Client: The target is an archaeal peroxiredoxin family protein: MFLFCLLQRLSMAKKMFVKFVSDPAHDRMKSIVGLACAAQAVNDGHDVSVFFAAAGVRLLDPQFLVELESQMGADSTMVHGFMDALLDGADLHCSFGSVKATLGHSEGDGALYVPDDKIAWSGPPGVVALSTASDVQLVY

The starting minibinder is: VSEADLRRLTNVFGVARDKYGGDQFSDEQLETLFSLVRMVLVVAQEQGVSPQKAVRKARRIFKDAFKRARERGSIDLEEEEAAIRRALAQ

Predicted structure:
Amino acid sequence: MFLFCLLQRLSMAKKMFVKFVSDPAHDRMKSIVGLACAAQAVNDGHDVSVFFAAAGVRLLDPQFLVELESQMGADSTMVHGFMDALLDGADLHCSFGSVKATLGHSEGDGALYVPDDKIAWSGPPGVVALSTASDVQLVY
Amino acid sequence: VSEADLRRLTNVFGVARDKYGGDQFSDEQLETLFSLVRMVLVVAQEQGVSPQKAVRKARRIFKDAFKRARERGSIDLEEEEAAIRRALAQ
Repeated sequence: MFLFCLLQRLSMAKKMFVKFVSDPAHDRMKSIVGLACAAQAVNDGHDVSVFFAAAGVRLLDPQFLVELESQMGADSTMVHGFMDALLDGADLHCSFGSVKATLGHSEGDGALYVPDDKIAWSGPPGVVALSTASDVQLVY
Repeated sequence: VSEADLRRLTNVFGVARDKYGGDQFSDEQLETLFSLVRMVLVVAQEQGVSPQKAVRKARRIFKDAFKRARERGSIDLEEEEAAIRRALAQ
């Protein structure tokens, strides 16, 4: 009885699909808001999947993250904090073609902020599968 | 323990059950695994870990607990407590 009542409360958890496709070099605040909202969804206990594609894969570049965070204040840790929350609590996906085209990295070379074994490499079929399985989608 | 933090951890447990539990566990086994929700809160408090960090770490904690229980056919709460302590200390 107790377990069933608590499991019924889990109907409030949502499957959330958060896509990052915009270039954070051109619109920093959109990308930061997106990271903050995805991290908040993780901290709220939702089932969060994140997909980095197109220019959005810059958020996976360690040097770019340092530069982006410094623009939030000299001592800010906010952006890395959001990324770390997603690393801990979300399913992370990335377009291999987008990483190669935008960042110049090969699959598995360990150049990304997220360890290669913590990220699912995918493309359009994966985006459609996550989209059709989700309750809520956010796009940045 | 706030009601909101318990609810958030319970949500994370439910997500892990749906993804990694399948139909392989009895109600009694699920209740045993569900006891890990409170154990996460207790350990987080002991280690000075914020409820928010505990919630975001809990997804992997519960994932690994379901996988161990499936692979072994039993649940070792001492082993699970040790795993929780390691995960929250990171």

Consultant: Every structure and binding outcome here comes from prediction rather than measurement.

Client: What do the binder substitutions K19R and V49M do?

Consultant: Predicted affinity is about the same. K19R keeps a positive charge on helix 1 and V49M lengthens a loop side chain, but neither design docks convincingly. The start remains our baseline, the best design so far.

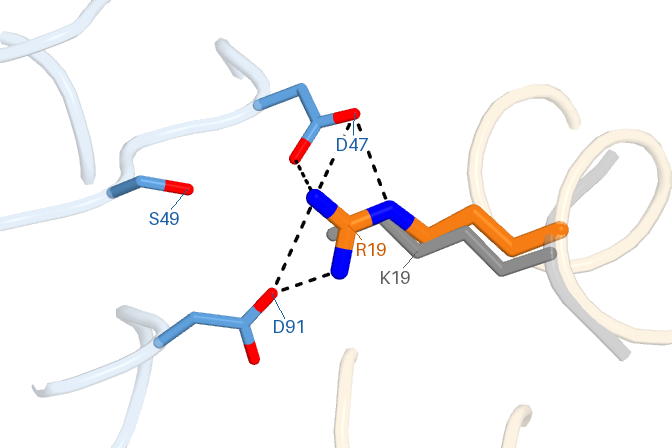
K19R with target D47, S49 and D91; old side chains are gray, new ones orange and target residues blue. Dashes in these pictures mark polar contacts in a single prediction; the discussion ignores those that don't recur across predictions.

Client: And R8E with L30G?

Consultant: Predicted affinity is lower. A charge reverses on helix 1 and helix 2 loses a hydrophobic side chain. Glycine may loosen that helix, but there are no reliable contacts to compare.

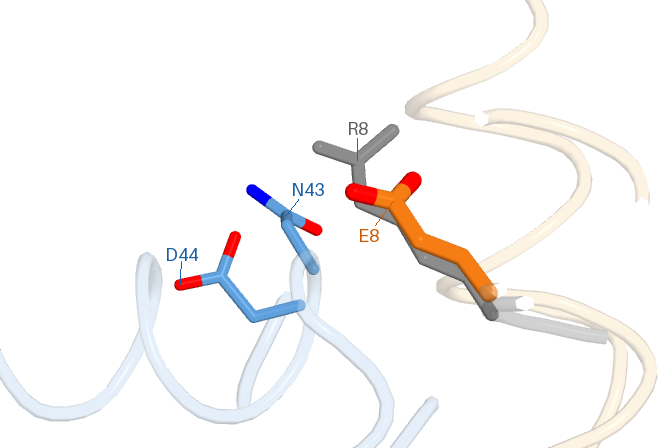
R8E beside target N43 and D44.

Client: What about K57H?

Consultant: It leaves predicted affinity essentially unchanged. The histidine, on helix 3, only grazes target D88 and is not kept.

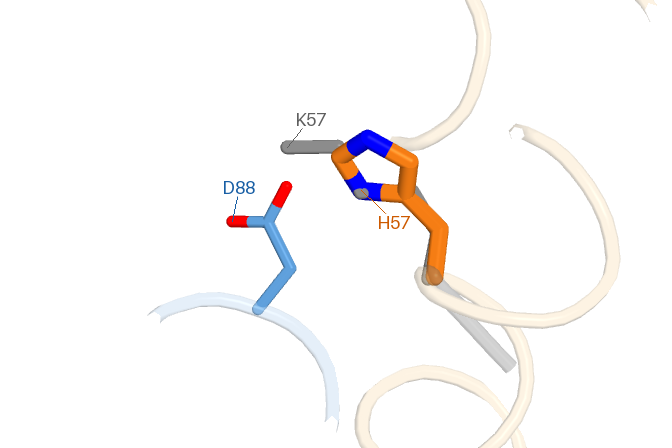
K57H beside target D88.

Client: T10A with K19Y?

Consultant: This mutant has lower predicted affinity. Helix 1 loses threonine's hydroxyl and trades a charge for an aromatic ring, but its placement is too uncertain to show why that hurts.

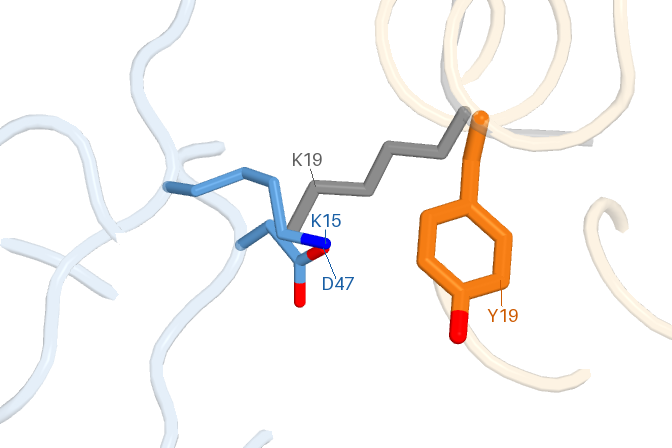
K19Y near target K15 and D47, with the old binder overlaid on the new pose.

Client: N11E with V55Y?

Consultant: Again, predicted affinity is lower. Helix 1 gains an acid and helix 3 a bulky ring, with no trustworthy interface to explain the loss.

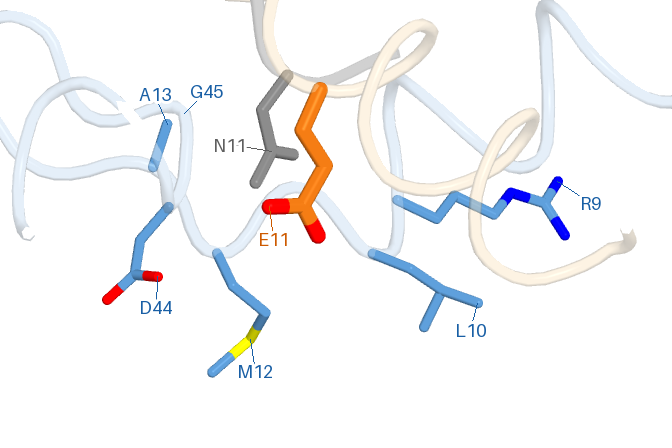
N11E among target residues including M12, A13, D44 and G45.

Client: How do E31Y and R59W fare?

Consultant: They lower predicted affinity. Aromatics replace charges on helices 2 and 3, and the binder still finds no definite site.

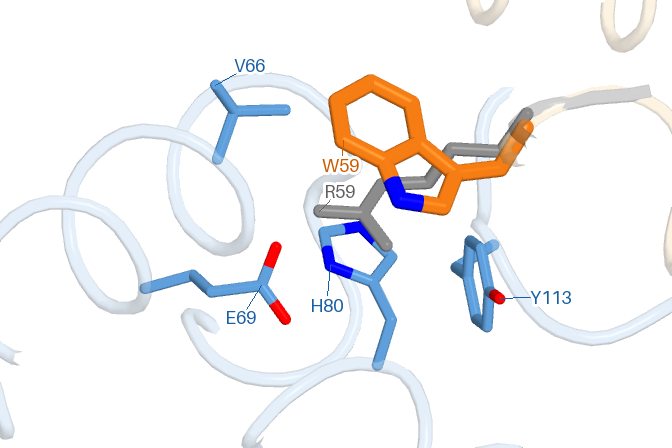
R59W near target V66, E69, H80 and Y113, with the old binder overlaid on the new pose.

Client: D27P with R59G?

Consultant: Predicted affinity hardly moves. Neither the proline on helix 2 nor the glycine on helix 3 touches the target consistently.

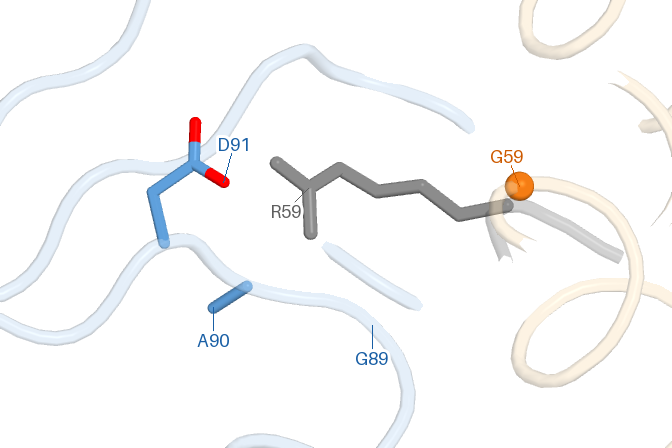
R59G with target G89, A90 and D91.

Client: What about V12I and F34W?

Consultant: The pair gives lower predicted affinity. Each enlarges a hydrophobic side chain, on helices 1 and 2 respectively, but without a dependable docking position the cause is unclear. The baseline is still the start.

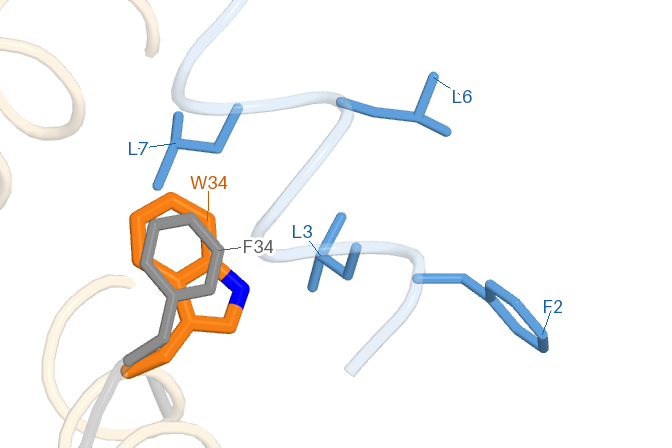
F34W with target F2, L3, L6 and L7.

Client: What does R56Q do?

Consultant: Predicted affinity is far higher, making this the new baseline. The previously unsettled binder now has a defined position, with Q56 on helix 3 hydrogen-bonding to target N43 and resting against A85. A shorter, neutral amide probably suits these uncharged helical residues better than arginine does.

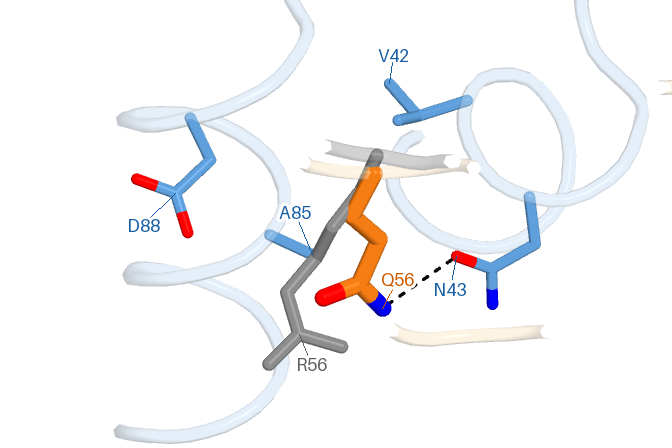
R56Q with target V42, N43, A85 and D88.

Client: And F25L with K57R?

Consultant: Predicted affinity is higher, and both substitutions join the baseline. Binder position 25, in a loop, has no lasting contact as either residue. On helix 3, K57 already forms a salt bridge with target D88; arginine keeps it and also lies against that residue. Its broad, flat charged group may fit more snugly, though the mutant cannot separate this from an effect of F25L on the binder's own fold.

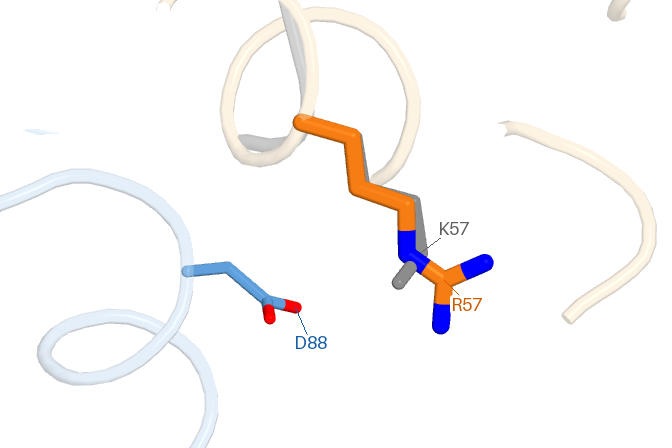
K57R beside target D88.

Client: How about V15M and F34R?

Consultant: This mutant's predicted affinity is far lower. On helix 1, methionine touches target D47 just as valine does. On helix 2, however, F34 sits against target F4 and L7, and arginine gives up both contacts. Binder R59 also loses its contact with target A90. Offering a charge to a hydrophobic patch is the likely problem, although V15M may contribute.

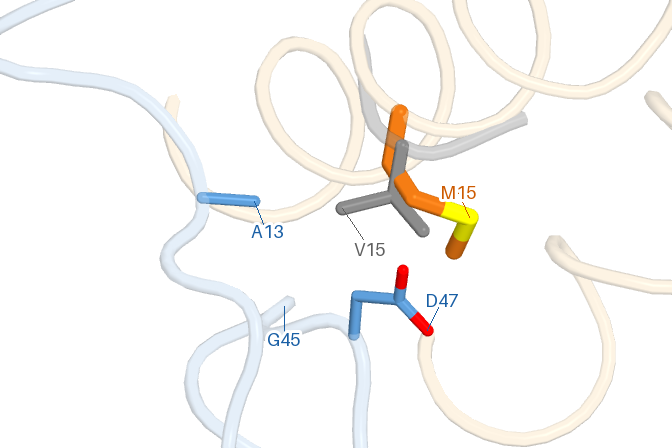
V15M with target A13, G45 and D47.

Client: What happens with R17M?

Consultant: It gives higher predicted affinity and enters the baseline. Arginine, on helix 1, only brushes target F4 and Q8, whereas methionine settles against F4, L7 and Q8. A flexible, nonpolar side chain seems a better match for this greasy surface. Along the same helix, binder N11 gains contact with target M12 and hydrogen bonds to S11 and the backbone of D44, so the benefit may extend beyond the substituted position.

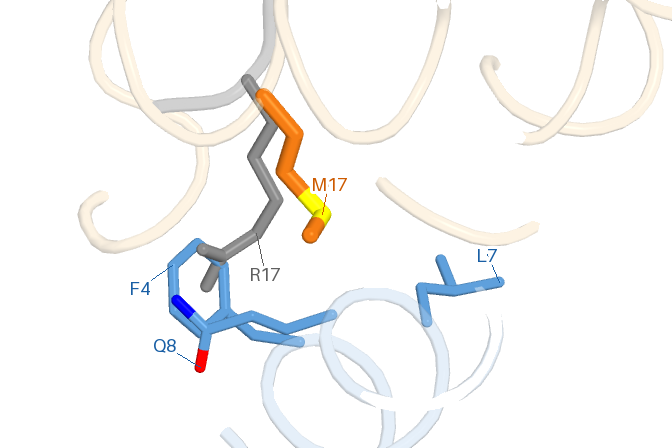
R17M with target F4, L7 and Q8.

Client: M17Y with K19R?

Consultant: Predicted affinity comes out far lower. Tyrosine still reaches target F4 and L7 but loses Q8. Arginine keeps lysine's salt bridges to target D47 and D91, and even sheds a close approach to the like-charged K15. Elsewhere, binder N11 and D18 lose hydrogen bonds to target S11 and Q8, and binder D23 leaves target F4. The rigid ring may push this part of the binder out of place, but neither substitution is isolated here. The baseline keeps M17 and K19.

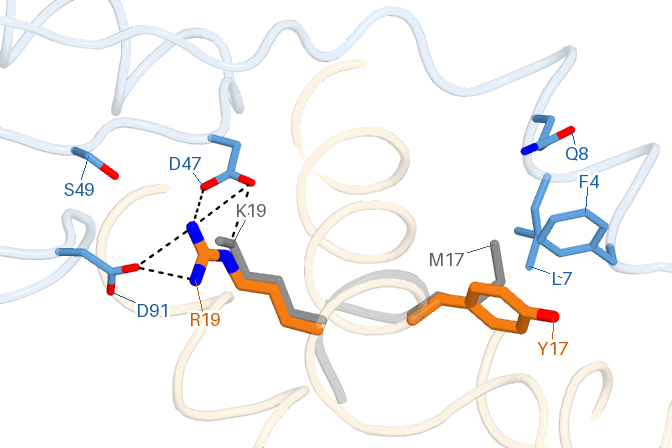
M17Y and K19R with target F4, L7, Q8, D47, S49 and D91.

Client: What do R7Q and R59K do?

Consultant: Together they give higher predicted affinity, and both carry forward. On helix 1, R7 has no stable partner, while glutamine hydrogen-bonds to the backbone of target L10 and leans on M12. On helix 3, R59 forms salt bridges with target D47 and D91, hydrogen-bonds to the G89 backbone and touches A90. Lysine keeps only the D91 bridge, touches G89 and hydrogen-bonds to the A90 backbone. The new foothold at position 7 is a plausible source of the gain, but either substitution could be responsible.

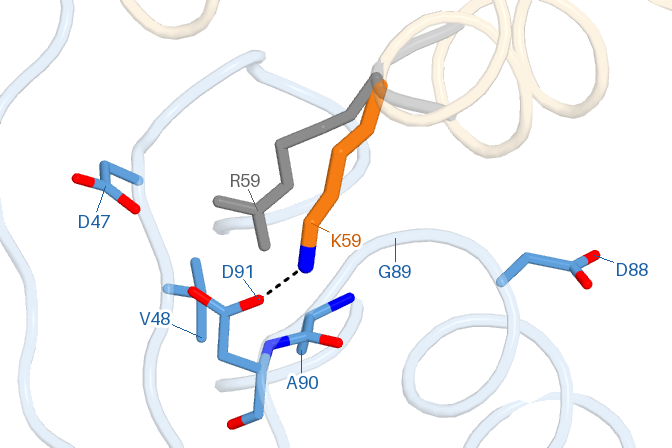
R59K with target residues including D47, G89, A90 and D91.

Client: And V15L with K59L?

Consultant: Predicted affinity is far lower, so neither is kept. L15 adds target A13 to valine's contact with D47, and binder R8 gains a salt bridge to target D44. But L59 loses all of lysine's contacts, and binder Q52 loses its hydrogen bond to target N43. A leucine side chain can neither pair with D91 nor donate a hydrogen bond, which may outweigh the gains. Extra bulk at position 15 could also play a part.

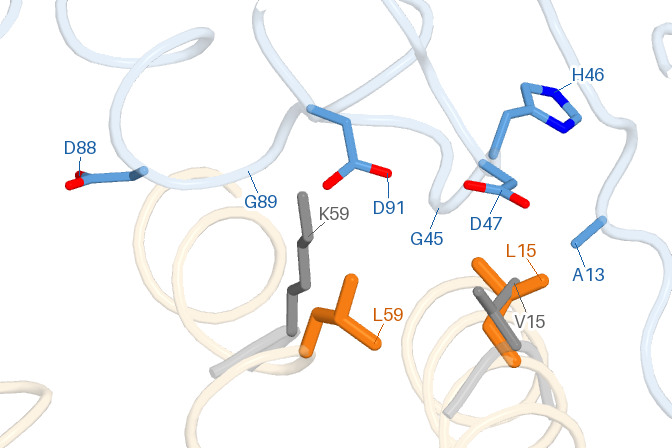
V15L and K59L with target residues including A13, D47, G89 and D91.

Client: How do F34A and R57Q fare?

Consultant: They leave predicted affinity far lower than the baseline's. F34 rests on target L7, while the small alanine only skims L3 and L7. Glutamine replaces R57's salt bridge and close fit against target D88 with a hydrogen bond. Binder D18, D23 and D27 also lose interactions with target Q8, F4 and L3 respectively, although binder R8 gains a salt bridge to target D44. Both the hydrophobic and the charged contacts appear weakened, in shares this mutant cannot reveal.

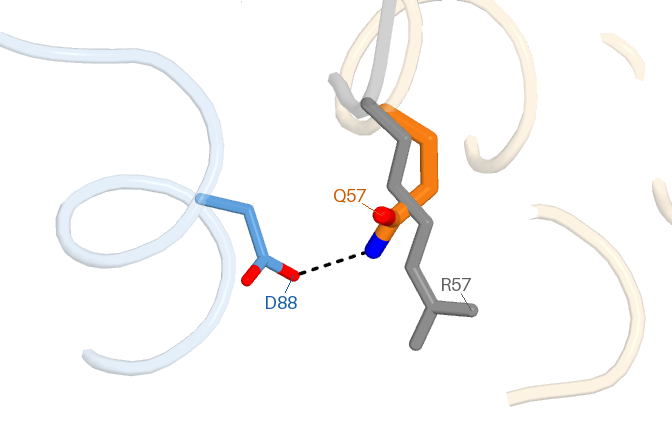
R57Q beside target D88.

Client: Which design is best overall?

Consultant: The one carrying R7Q, R17M, F25L, R56Q, K57R and R59K. Its interface is confidently modelled, and its predicted affinity is far higher than the start's. Its sequence is: VSEADLQRLTNVFGVAMDKYGGDQLSDEQLETLFSLVRMVLVVAQEQGVSPQKAVQRAKRIFKDAFKRARERGSIDLEEEEAAIRRALAQ

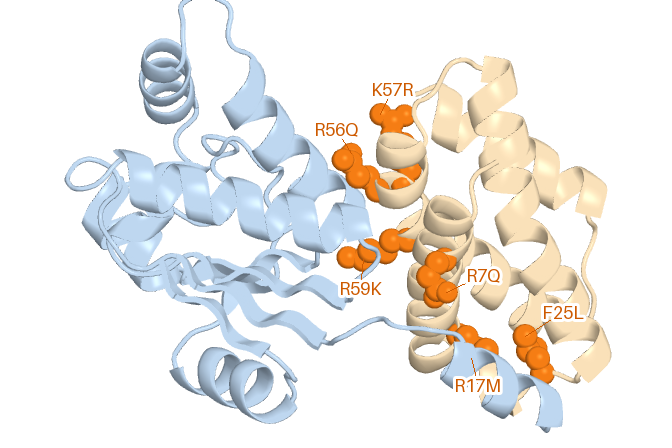
The final complex, with the target pale blue, the binder pale orange and side chains that differ from the start as orange spheres.

Client: So what does this target want from a binder?

Consultant: The predictions favor nonpolar side chains over the target's L3, F4 and L7, supplied by binder M17, L30 and F34. They also favor neutral amides where hydrogen bonds are available: binder Q52 and Q56 at target N43, and binder Q7 and N11 at the target backbone around L10, M12 and D44. The target's acids call for positive partners, with binder K53 and R57 at D88, K19 at D47 and D91, and K59 at D91. The evidence is cleanest for Q56 and M17, each of which raises predicted affinity as a single substitution.

The predictions disfavor arginine at binder positions 17 and 56. Less certainly, because these substitutions come in pairs, they also argue against tyrosine at 17, enlarging V15, replacing F34 with a charged, tiny or bulkier residue, and removing the positive charge at 57 or 59 once the binder is seated.